Target, glycine cleavage system protein H from Paraconexibacter: MRGTYIEVDGFTLDPGLLYDPQTHMWVEPRDGGIVRVGFDPLGRETSGDIVSLSFVPVGTVVDRGGSFGDVEAAKLVGPLLSPVAGTVRAHSADALADPGMVNHDPLGAWLVELEPDPGTPPADGLLTGDALPEWFSAEVARFRAKGMIAE

Starting design, a 93-residue minibinder: SRFERLLDKHPEKAAFFKEPGDSPHPSPGQREMIFSSAFKDELKEKLAENPDLTEEEVKEFFRDFARENDFPYNERAFQRQLRVYRRLKAERR

Here is the predicted structure of the unmutated complex.
Amino acid sequence: MRGTYIEVDGFTLDPGLLYDPQTHMWVEPRDGGIVRVGFDPLGRETSGDIVSLSFVPVGTVVDRGGSFGDVEAAKLVGPLLSPVAGTVRAHSADALADPGMVNHDPLGAWLVELEPDPGTPPADGLLTGDALPEWFSAEVARFRAKGMIAE
Amino acid sequence: SRFERLLDKHPEKAAFFKEPGDSPHPSPGQREMIFSSAFKDELKEKLAENPDLTEEEVKEFFRDFARENDFPYNERAFQRQLRVYRRLKAERR
Repeated sequence: MRGTYIEVDGFTLDPGLLYDPQTHMWVEPRDGGIVRVGFDPLGRETSGDIVSLSFVPVGTVVDRGGSFGDVEAAKLVGPLLSPVAGTVRAHSADALADPGMVNHDPLGAWLVELEPDPGTPPADGLLTGDALPEWFSAEVARFRAKGMIAE
Repeated sequence: SRFERLLDKHPEKAAFFKEPGDSPHPSPGQREMIFSSAFKDELKEKLAENPDLTEEEVKEFFRDFARENDFPYNERAFQRQLRVYRRLKAERR
């Protein structure tokens, strides 16, 4: 999406999304109090090419930082960590069928939809807008220094 | 601690864990990511040493690894590693 995205150290971000600094997942509010979640560009980059995804059943309650599924990728294997406490309401059939869409376009490739817990501040601990360039640049530098991404 | 010893064996996994000044302890999810990825590395080595490693032997290895690192056994986490094992076996000659 030209004109709405920003570039930070060679990575494209959508400043309208909410970003979790702990999980490197983005959060997109949707109609009906639902949110979508997906990998931010560093979450995608540090994992390496994603080869398989799986998600917990629809109806599963997850805590923030709790697992909503599994990822197998070139550089890591482990749980998919939720940026939001809530209940899984939908799986992305497209992402399950073709994890390559996440590799190519992490900002456009949602994984699950969640209904956030009642009484949980929807943006608590998440970054957006003008906070993103400094934060994301510092994260790129941190991961680069630890050898998790190419220079 | 047992977690610190795991990181000593797998120092490249430290990227999943922020410096102490940012957070005094890794989250449970960060710990599981590190555990899972470290096990994958050790599974690769074990399979290289024993190409005939069976799924039951992988399960036993996972249980032992989890116990040694103070991780409760988790069937979903084990099934994740089984998929890795099957992929690694398919790549070998």

The site centres on the target's stretch from Asp70 to Pro79, where acidic Asp70 and Glu72 lie near nonpolar Leu76, Val77 and Pro79. The binder's third and fifth helices cover this stretch, while its second helix meets target Arg142, Phe143, Lys146 and Met148. Every structure and effect described here is computed, not measured.

## Mutant 1

Val84→Leu/Arg87→Asn alters the binder's fifth helix. Val84 rests on target Glu72 and Val77, while Arg87 lies against Val51 and forms a salt bridge with Glu72. The mutant is predicted to bind more loosely than the starting design, which remains the working design. No reliable pose emerges, so the lost charge and the added bulk are both possible causes.

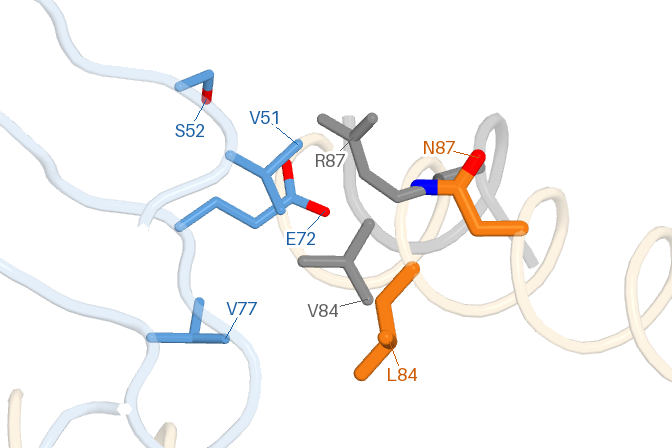
Val84→Leu/Arg87→Asn near target Val51, Glu72 and Val77, with old side chains gray, new ones orange and target residues blue. Dashes in these pictures mark polar contacts in a single prediction; the text goes by what most predictions agree on, which may be fewer bonds.

## Mutant 2

In Ser37→Pro/Gln81→Glu, the serine being replaced hydrogen-bonds to the backbone of target Val77, and the glutamine grazes the same residue. The variant is expected to fall far short of the working design. Its placement is uncertain. Proline lacks a backbone NH and may distort the third helix, though the new acid could contribute too.

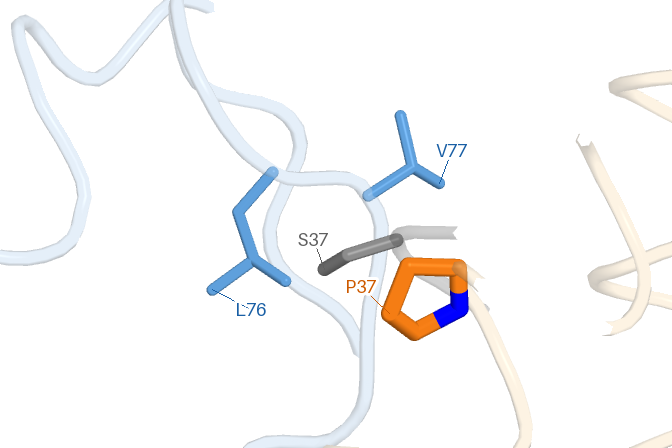
Ser37→Pro beside target Leu76 and Val77.

## Mutant 3

Ser36→Ala removes the hydroxyl from a residue lying against target Val77. This should make binding about the same, and the working design keeps serine. Alanine maintains the contact, suggesting that the hydroxyl adds little here.

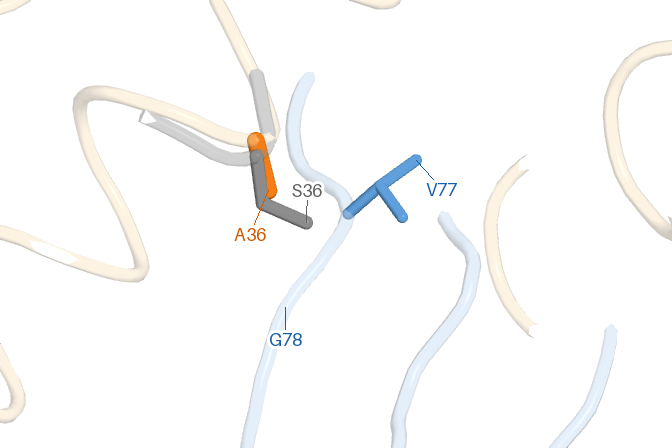
Ser36→Ala beside target Val77 and Gly78.

## Mutant 4

Lys40→Tyr/Arg63→Lys pairs an interface position with one that has no lasting target contact. Lys40 hydrogen-bonds to the backbone of target Ala73 and leans on Val77. Compared with the working design, the mutant shows a predicted gain in affinity, and both mutations are carried forward.

Tyr40 hydrogen-bonds to the backbone of target Ala73 and Ala74 and lies along Ala74 through Val77. Binder Ser36 loses its packing and Ser37 its hydrogen bond to Val77, while Lys63 stays clear of the target. A ring that covers the loop while offering a hydroxyl is the likelier cause, although it is not tested alone.

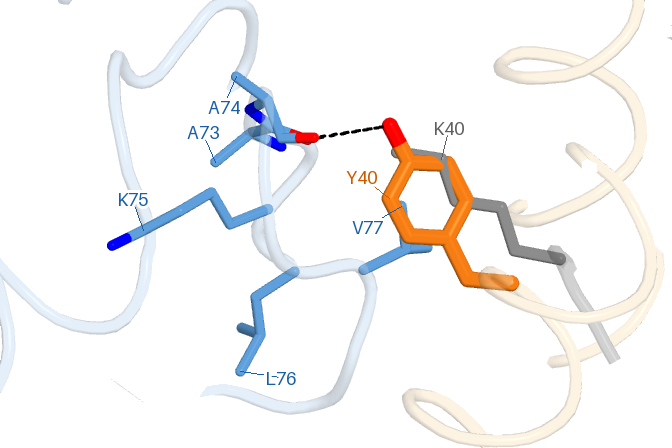
Lys40→Tyr along target Ala73 through Val77.

## Mutant 5

Gly29→Tyr puts a ring where the binder only brushes target Gly65, Pro79 and Leu81. In terms of predicted binding, this is a large step backward. Tyr29 reaches target Leu81 and binder Arg83 gains a salt bridge to Asp70, but binder Phe16 leaves target Leu76. There may be too little room for the ring without disturbing the fit.

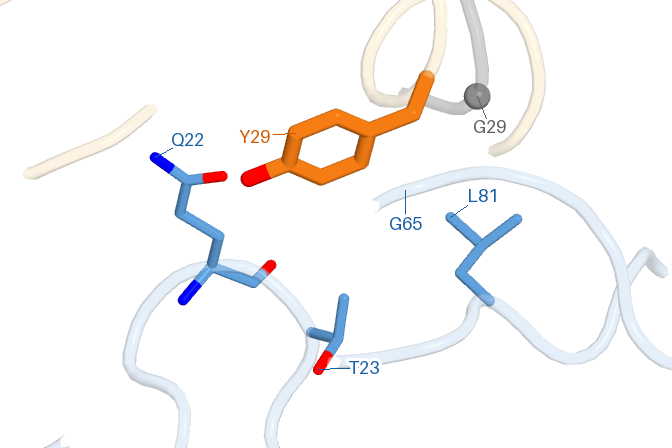
Gly29→Tyr near target Gln22, Thr23, Gly65 and Leu81.

## Mutant 6

Ala15→Ile/Phe16→Asn changes the second helix. Ala15 makes a backbone hydrogen bond to target Arg142 and touches Phe143, Lys146 and Met148, while Phe16 sits on Leu76 and Met148. The mutant is predicted to bind more loosely. Ile15 keeps alanine's contacts, but Asn16 only skims target Pro21, Gln22, His24 and Phe143. Losing the ring probably outweighs the hydrogen bond that binder Ser37 regains with Val77.

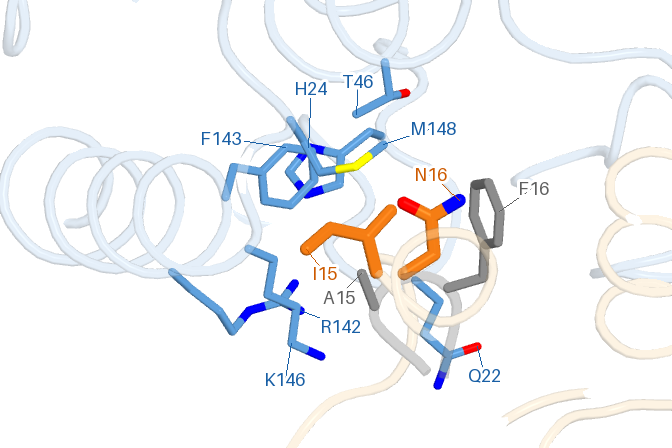
Ala15→Ile/Phe16→Asn near target His24, Arg142, Phe143, Lys146 and Met148.

## Mutant 7

Gly29→Ile/Arg87→Met replaces the glycine near target Pro79 and Leu81 and the arginine resting on Val51. The variant is expected to fall well below the working design. The binder adopts a different pose, in which Met87 still touches Val51 and Ile29 has no stable partner. Crowding at position 29 would fit the tyrosine result, but the missing charge may also matter.

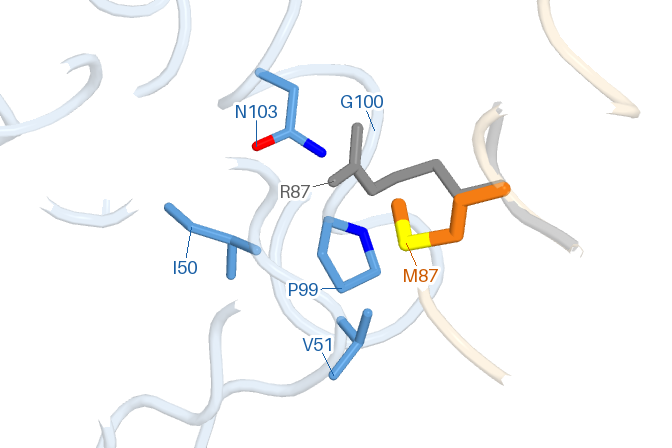
Arg87→Met near target Ile50, Val51 and Pro99, with the old binder laid onto the new pose.

## Mutant 8

In Ser36→Ala/Arg83→Gln, the serine now only grazes target Val77 through Pro79, and the arginine forms a salt bridge with Glu72. The pair should make binding much weaker. Ala36 sits much as serine does, Gln83 loses hold of the target, and binder Arg87 leaves Val51. Since Ser36→Ala is neutral in the starting design, losing Arg83 is the likelier cause.

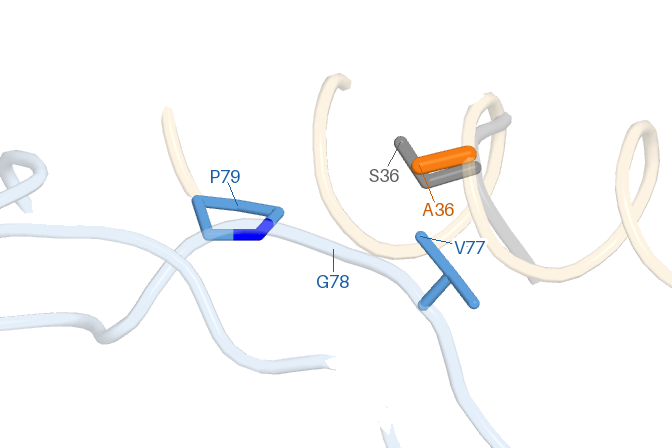
Ser36→Ala beside target Val77, Gly78 and Pro79.

## Mutant 9

Val84→Ala shrinks a side chain that touches target Glu72 and Val77. The mutant shows a computed gain in affinity and becomes the working design. Ala84 keeps only the Glu72 contact. A smaller residue may let the helix settle more comfortably, and alanine also favors helices more than β-branched valine does.

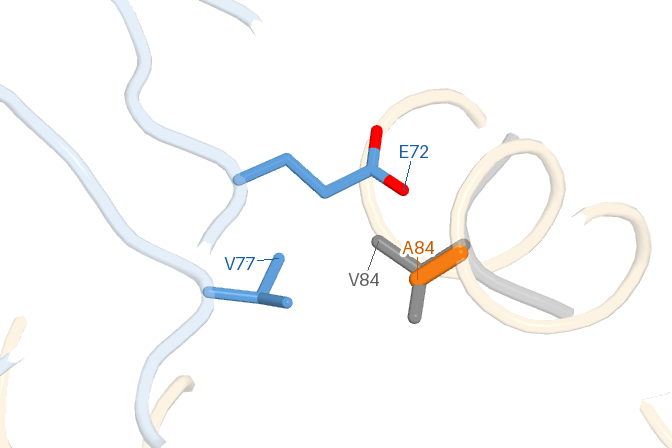
Val84→Ala beside target Glu72 and Val77.

## Mutant 10

Phe16→Arg exchanges a ring lying on target Thr46, Leu76 and Met148 for a flexible, charged chain. For predicted binding, this is a step backward. Arg16 retains those neighbours and adds hydrogen bonds to the side chain and backbone of Thr46. These may not repay the cost of placing a charge against a largely nonpolar patch.

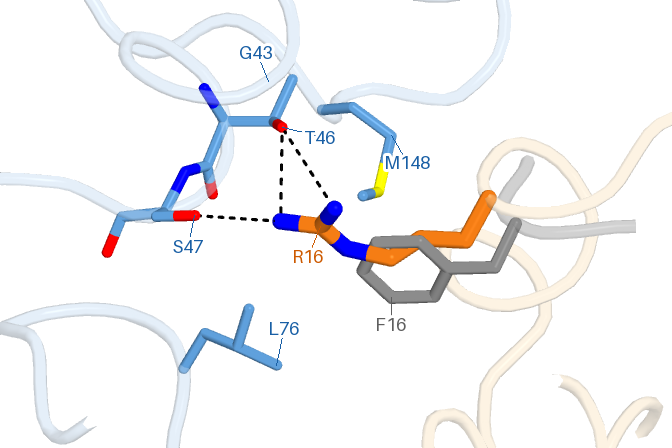
Phe16→Arg near target Thr46, Leu76 and Met148.

## Mutant 11

Arg76→Leu/Arg87→Gly replaces two binder arginines, the first paired with target Asp70 and the second with Glu72 while also touching Val51. The mutant is predicted to hold the target more loosely. Neither replacement makes lasting contact, and binder Phe16, Ser36 and Arg80 also lose interactions. The target's acids appear to favor positive partners, though the two losses cannot be separated.

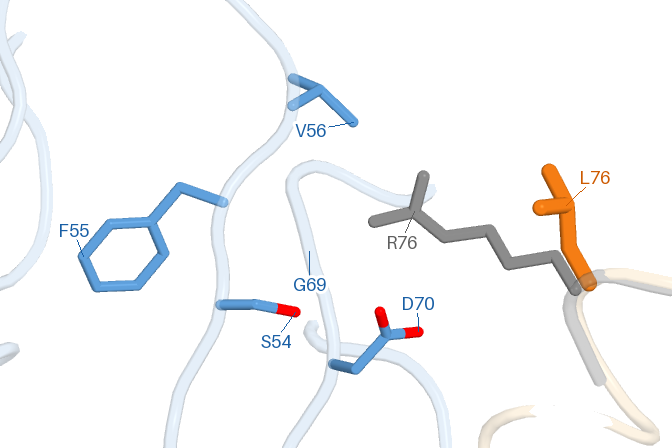
Binder Arg76→Leu near target Ser54, Gly69 and Asp70.

## Mutant 12

Met33→Phe/Arg80→Phe introduces two rings. Met33 rests on target Leu76, Pro79 and Leu81, while Arg80 forms a salt bridge with Asp70 and lies along Val77 through Pro79. The variant is expected to surpass the working design, and it takes over with both mutations.

Phe33 keeps methionine's partners. Phe80 instead lies across the target strands bearing Leu53, Ser54 and Asp70 through Glu72. Binder Phe16 also shifts from target Leu76 toward Thr23 and His24 and gains a backbone hydrogen bond to Arg142, while binder Glu12 and Ala15 lose contacts with Met148 and Phe143, respectively. Broad packing may more than replace the salt bridge, but neither ring can be credited alone.

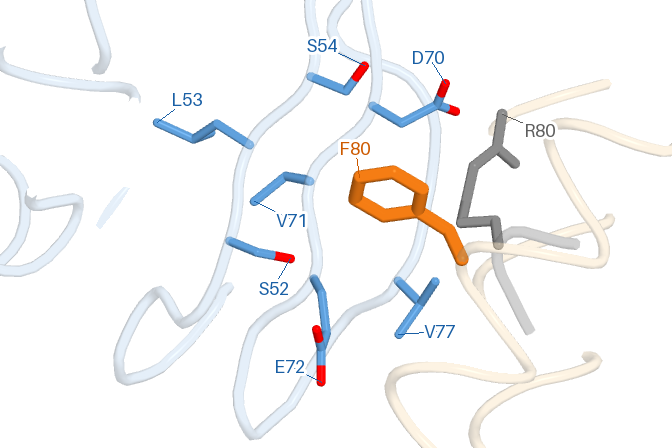
Arg80→Phe near target Leu53, Ser54, Asp70, Val71 and Glu72.

## Mutant 13

In Phe16→Ile/Lys44→Arg, the ring being replaced touches target Thr23, His24, Thr46 and Phe143, while the lysine skims Ala74 and Lys75. These mutations should make binding far weaker. Ile16 keeps only Phe143 and the backbone bond to Arg142, and Arg44 remains peripheral. Binder Tyr40 also loses its hold on Ala74. Isoleucine probably cannot span the ring's patch, though the arginine may share the blame.

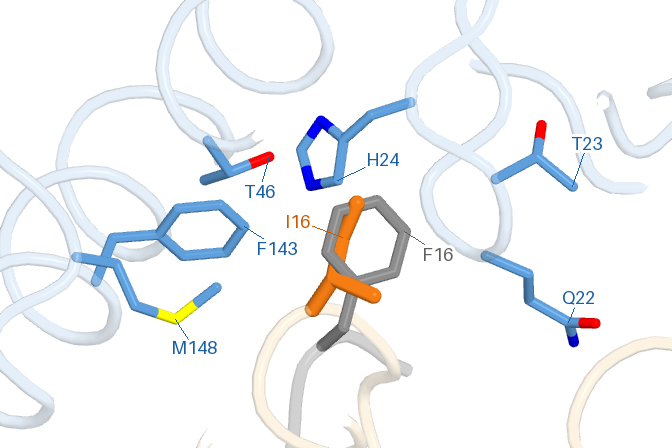
Phe16→Ile near target Thr23, His24, Thr46 and Phe143.

## Mutant 14

Ala84→Val restores the original residue where alanine touches target Glu72. Against the working design, the mutant shows a predicted loss of affinity. Val84 regains target Val77, and binder Phe80, Arg83 and Arg87 add contacts, but Tyr40 loses Ala74 and Lys75. The bulk may ease the binder off that loop. Alanine is now preferred to valine in two backgrounds.

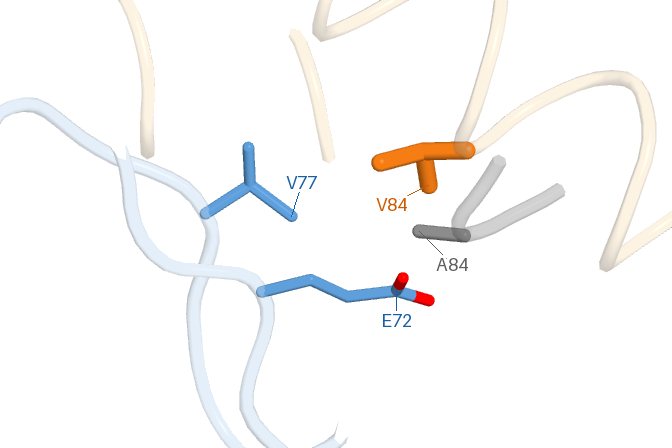
Ala84→Val beside target Glu72 and Val77.

## Mutant 15

Phe16→Leu tests another nonpolar residue in place of the ring that spans target Thr23, His24, Thr46 and Phe143. In terms of modelled binding, it is a step backward. Leu16 touches only Phe143 and loses the backbone bond to Arg142, although binder Glu12 returns to Met148. Hydrophobicity alone seems insufficient, and the ring's flat shape probably matters.

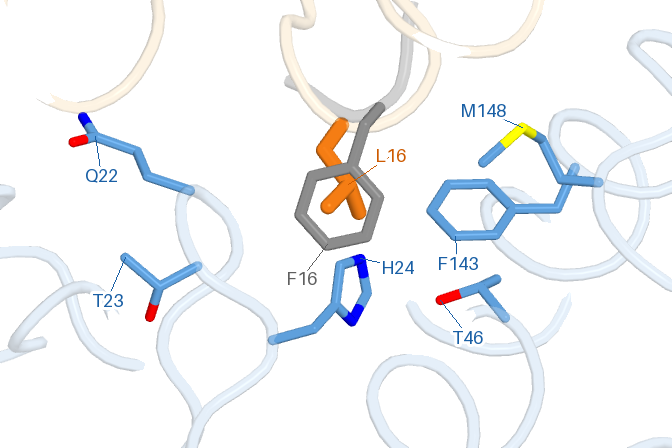
Phe16→Leu near target Thr23, His24, Thr46 and Phe143.

## Mutant 16

Lys44→Asn shortens and neutralizes a residue just within reach of target Ala74 and Lys75. The mutant is predicted to bind about as well as the working design, which keeps lysine. Asn44 makes no lasting contact, so the lysine's light touch appears dispensable.

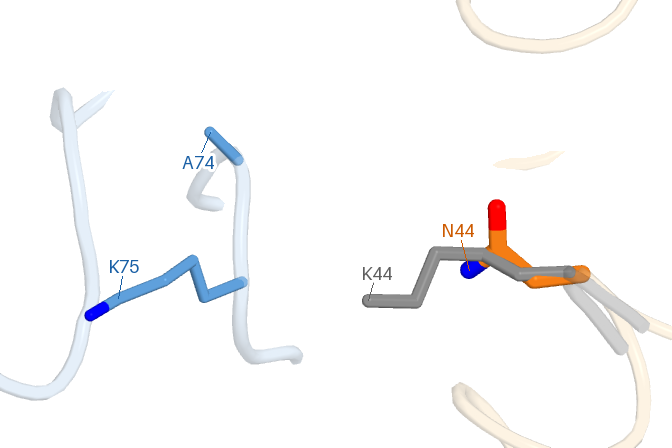
Lys44→Asn near target Ala74 and Lys75.

## Mutant 17

Phe33→Asp places an acid where the ring covers target Leu76, Pro79 and Leu81. The variant is expected to fall far short of the working design. Asp33 retains only Pro79. Binder Phe17 leaves Leu81 and Phe16 loses its Thr23 and Arg142 contacts, despite added packing by Phe80 and Arg87. A short, charged side chain likely leaves this nonpolar patch poorly covered and is costly to bury.

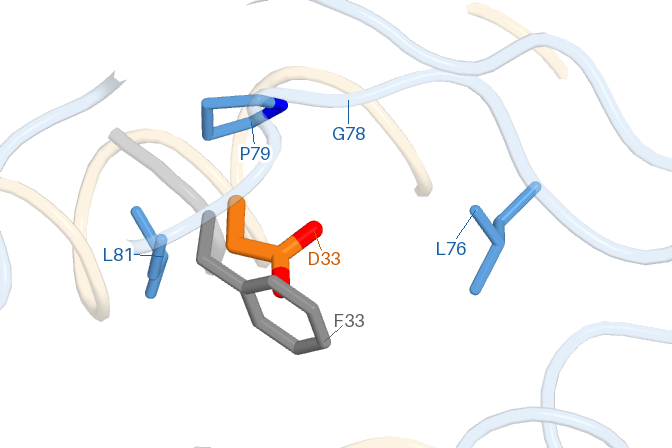
Phe33→Asp near target Leu76, Pro79 and Leu81.

## Mutant 18

Glu32→Trp/Ser37→Trp enlarges two residues of the third helix. Glu32 touches target Pro79 and sits near the like charge of Asp70, while Ser37 shares a backbone-to-backbone hydrogen bond with Val77. The pair should make binding weaker. Trp32 only grazes Pro79. Trp37 keeps the backbone bond, lies on target Thr46 and Leu76, and hydrogen-bonds to the backbone of Lys75. With contacts added and a repulsion removed, the interface does not readily explain the loss.

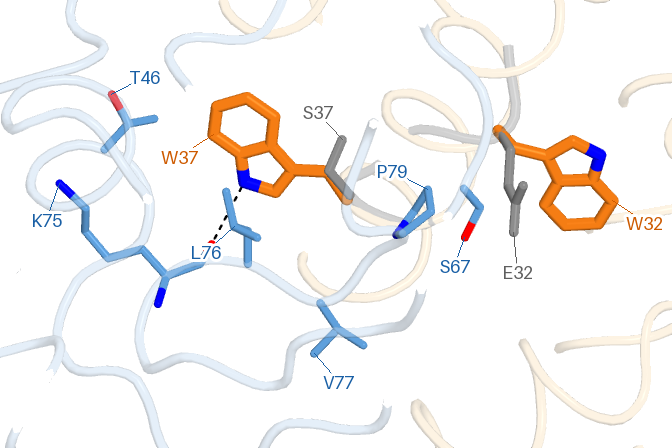
Glu32→Trp/Ser37→Trp near target Thr46, Lys75, Leu76, Val77 and Pro79.

## The final design

The best design is mutant 12, which carries Met33→Phe/Lys40→Tyr/Arg63→Lys/Arg80→Phe/Val84→Ala. It is predicted to bind far better than the starting design, with a confidently modelled interface.

Final sequence: SRFERLLDKHPEKAAFFKEPGDSPHPSPGQREFIFSSAFYDELKEKLAENPDLTEEEVKEFFKDFARENDFPYNERAFQFQLRAYRRLKAERR

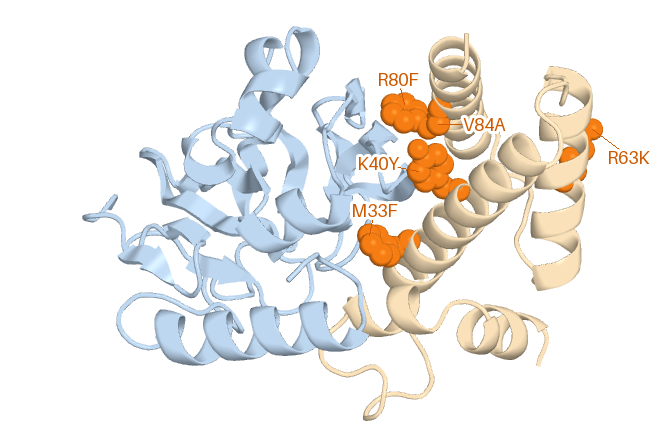
The final complex, with the target pale blue, the binder pale orange and side chains that differ from the start shown as orange spheres.

## What this target wants

The predictions favor aromatic side chains over the target's exposed loops and strands. Binder position 16 prefers phenylalanine against target Thr23, His24, Thr46 and Phe143. Position 33 suits a large nonpolar residue over Leu76, Pro79 and Leu81. Tyr40 covers the target's Ala73 to Val77 segment and bonds to its backbone, while Phe80 spans the neighbouring strands. Tyr40, Phe33 and Phe80 each arrive in paired mutations, so their individual contributions remain uncertain.

Around these rings, the predictions favor keeping the binder's arginines: Arg76 at target Asp70, Arg87 at Glu72, and Arg83, which finally hydrogen-bonds to Ser52. This evidence also comes from paired mutations. Small residues are preferred at binder positions 29 (glycine) and 84 (alanine), while Ala36 and Asn44 are tolerated where tested alone.

The predictions argue against replacing Phe16, placing an acid at 33, adding bulk at 29 or 84, and stripping away the arginines. Mutants with proline or tryptophan at 37 also fare poorly. Extra contacts alone are an unreliable guide, since several mutants gain them and still lose predicted affinity.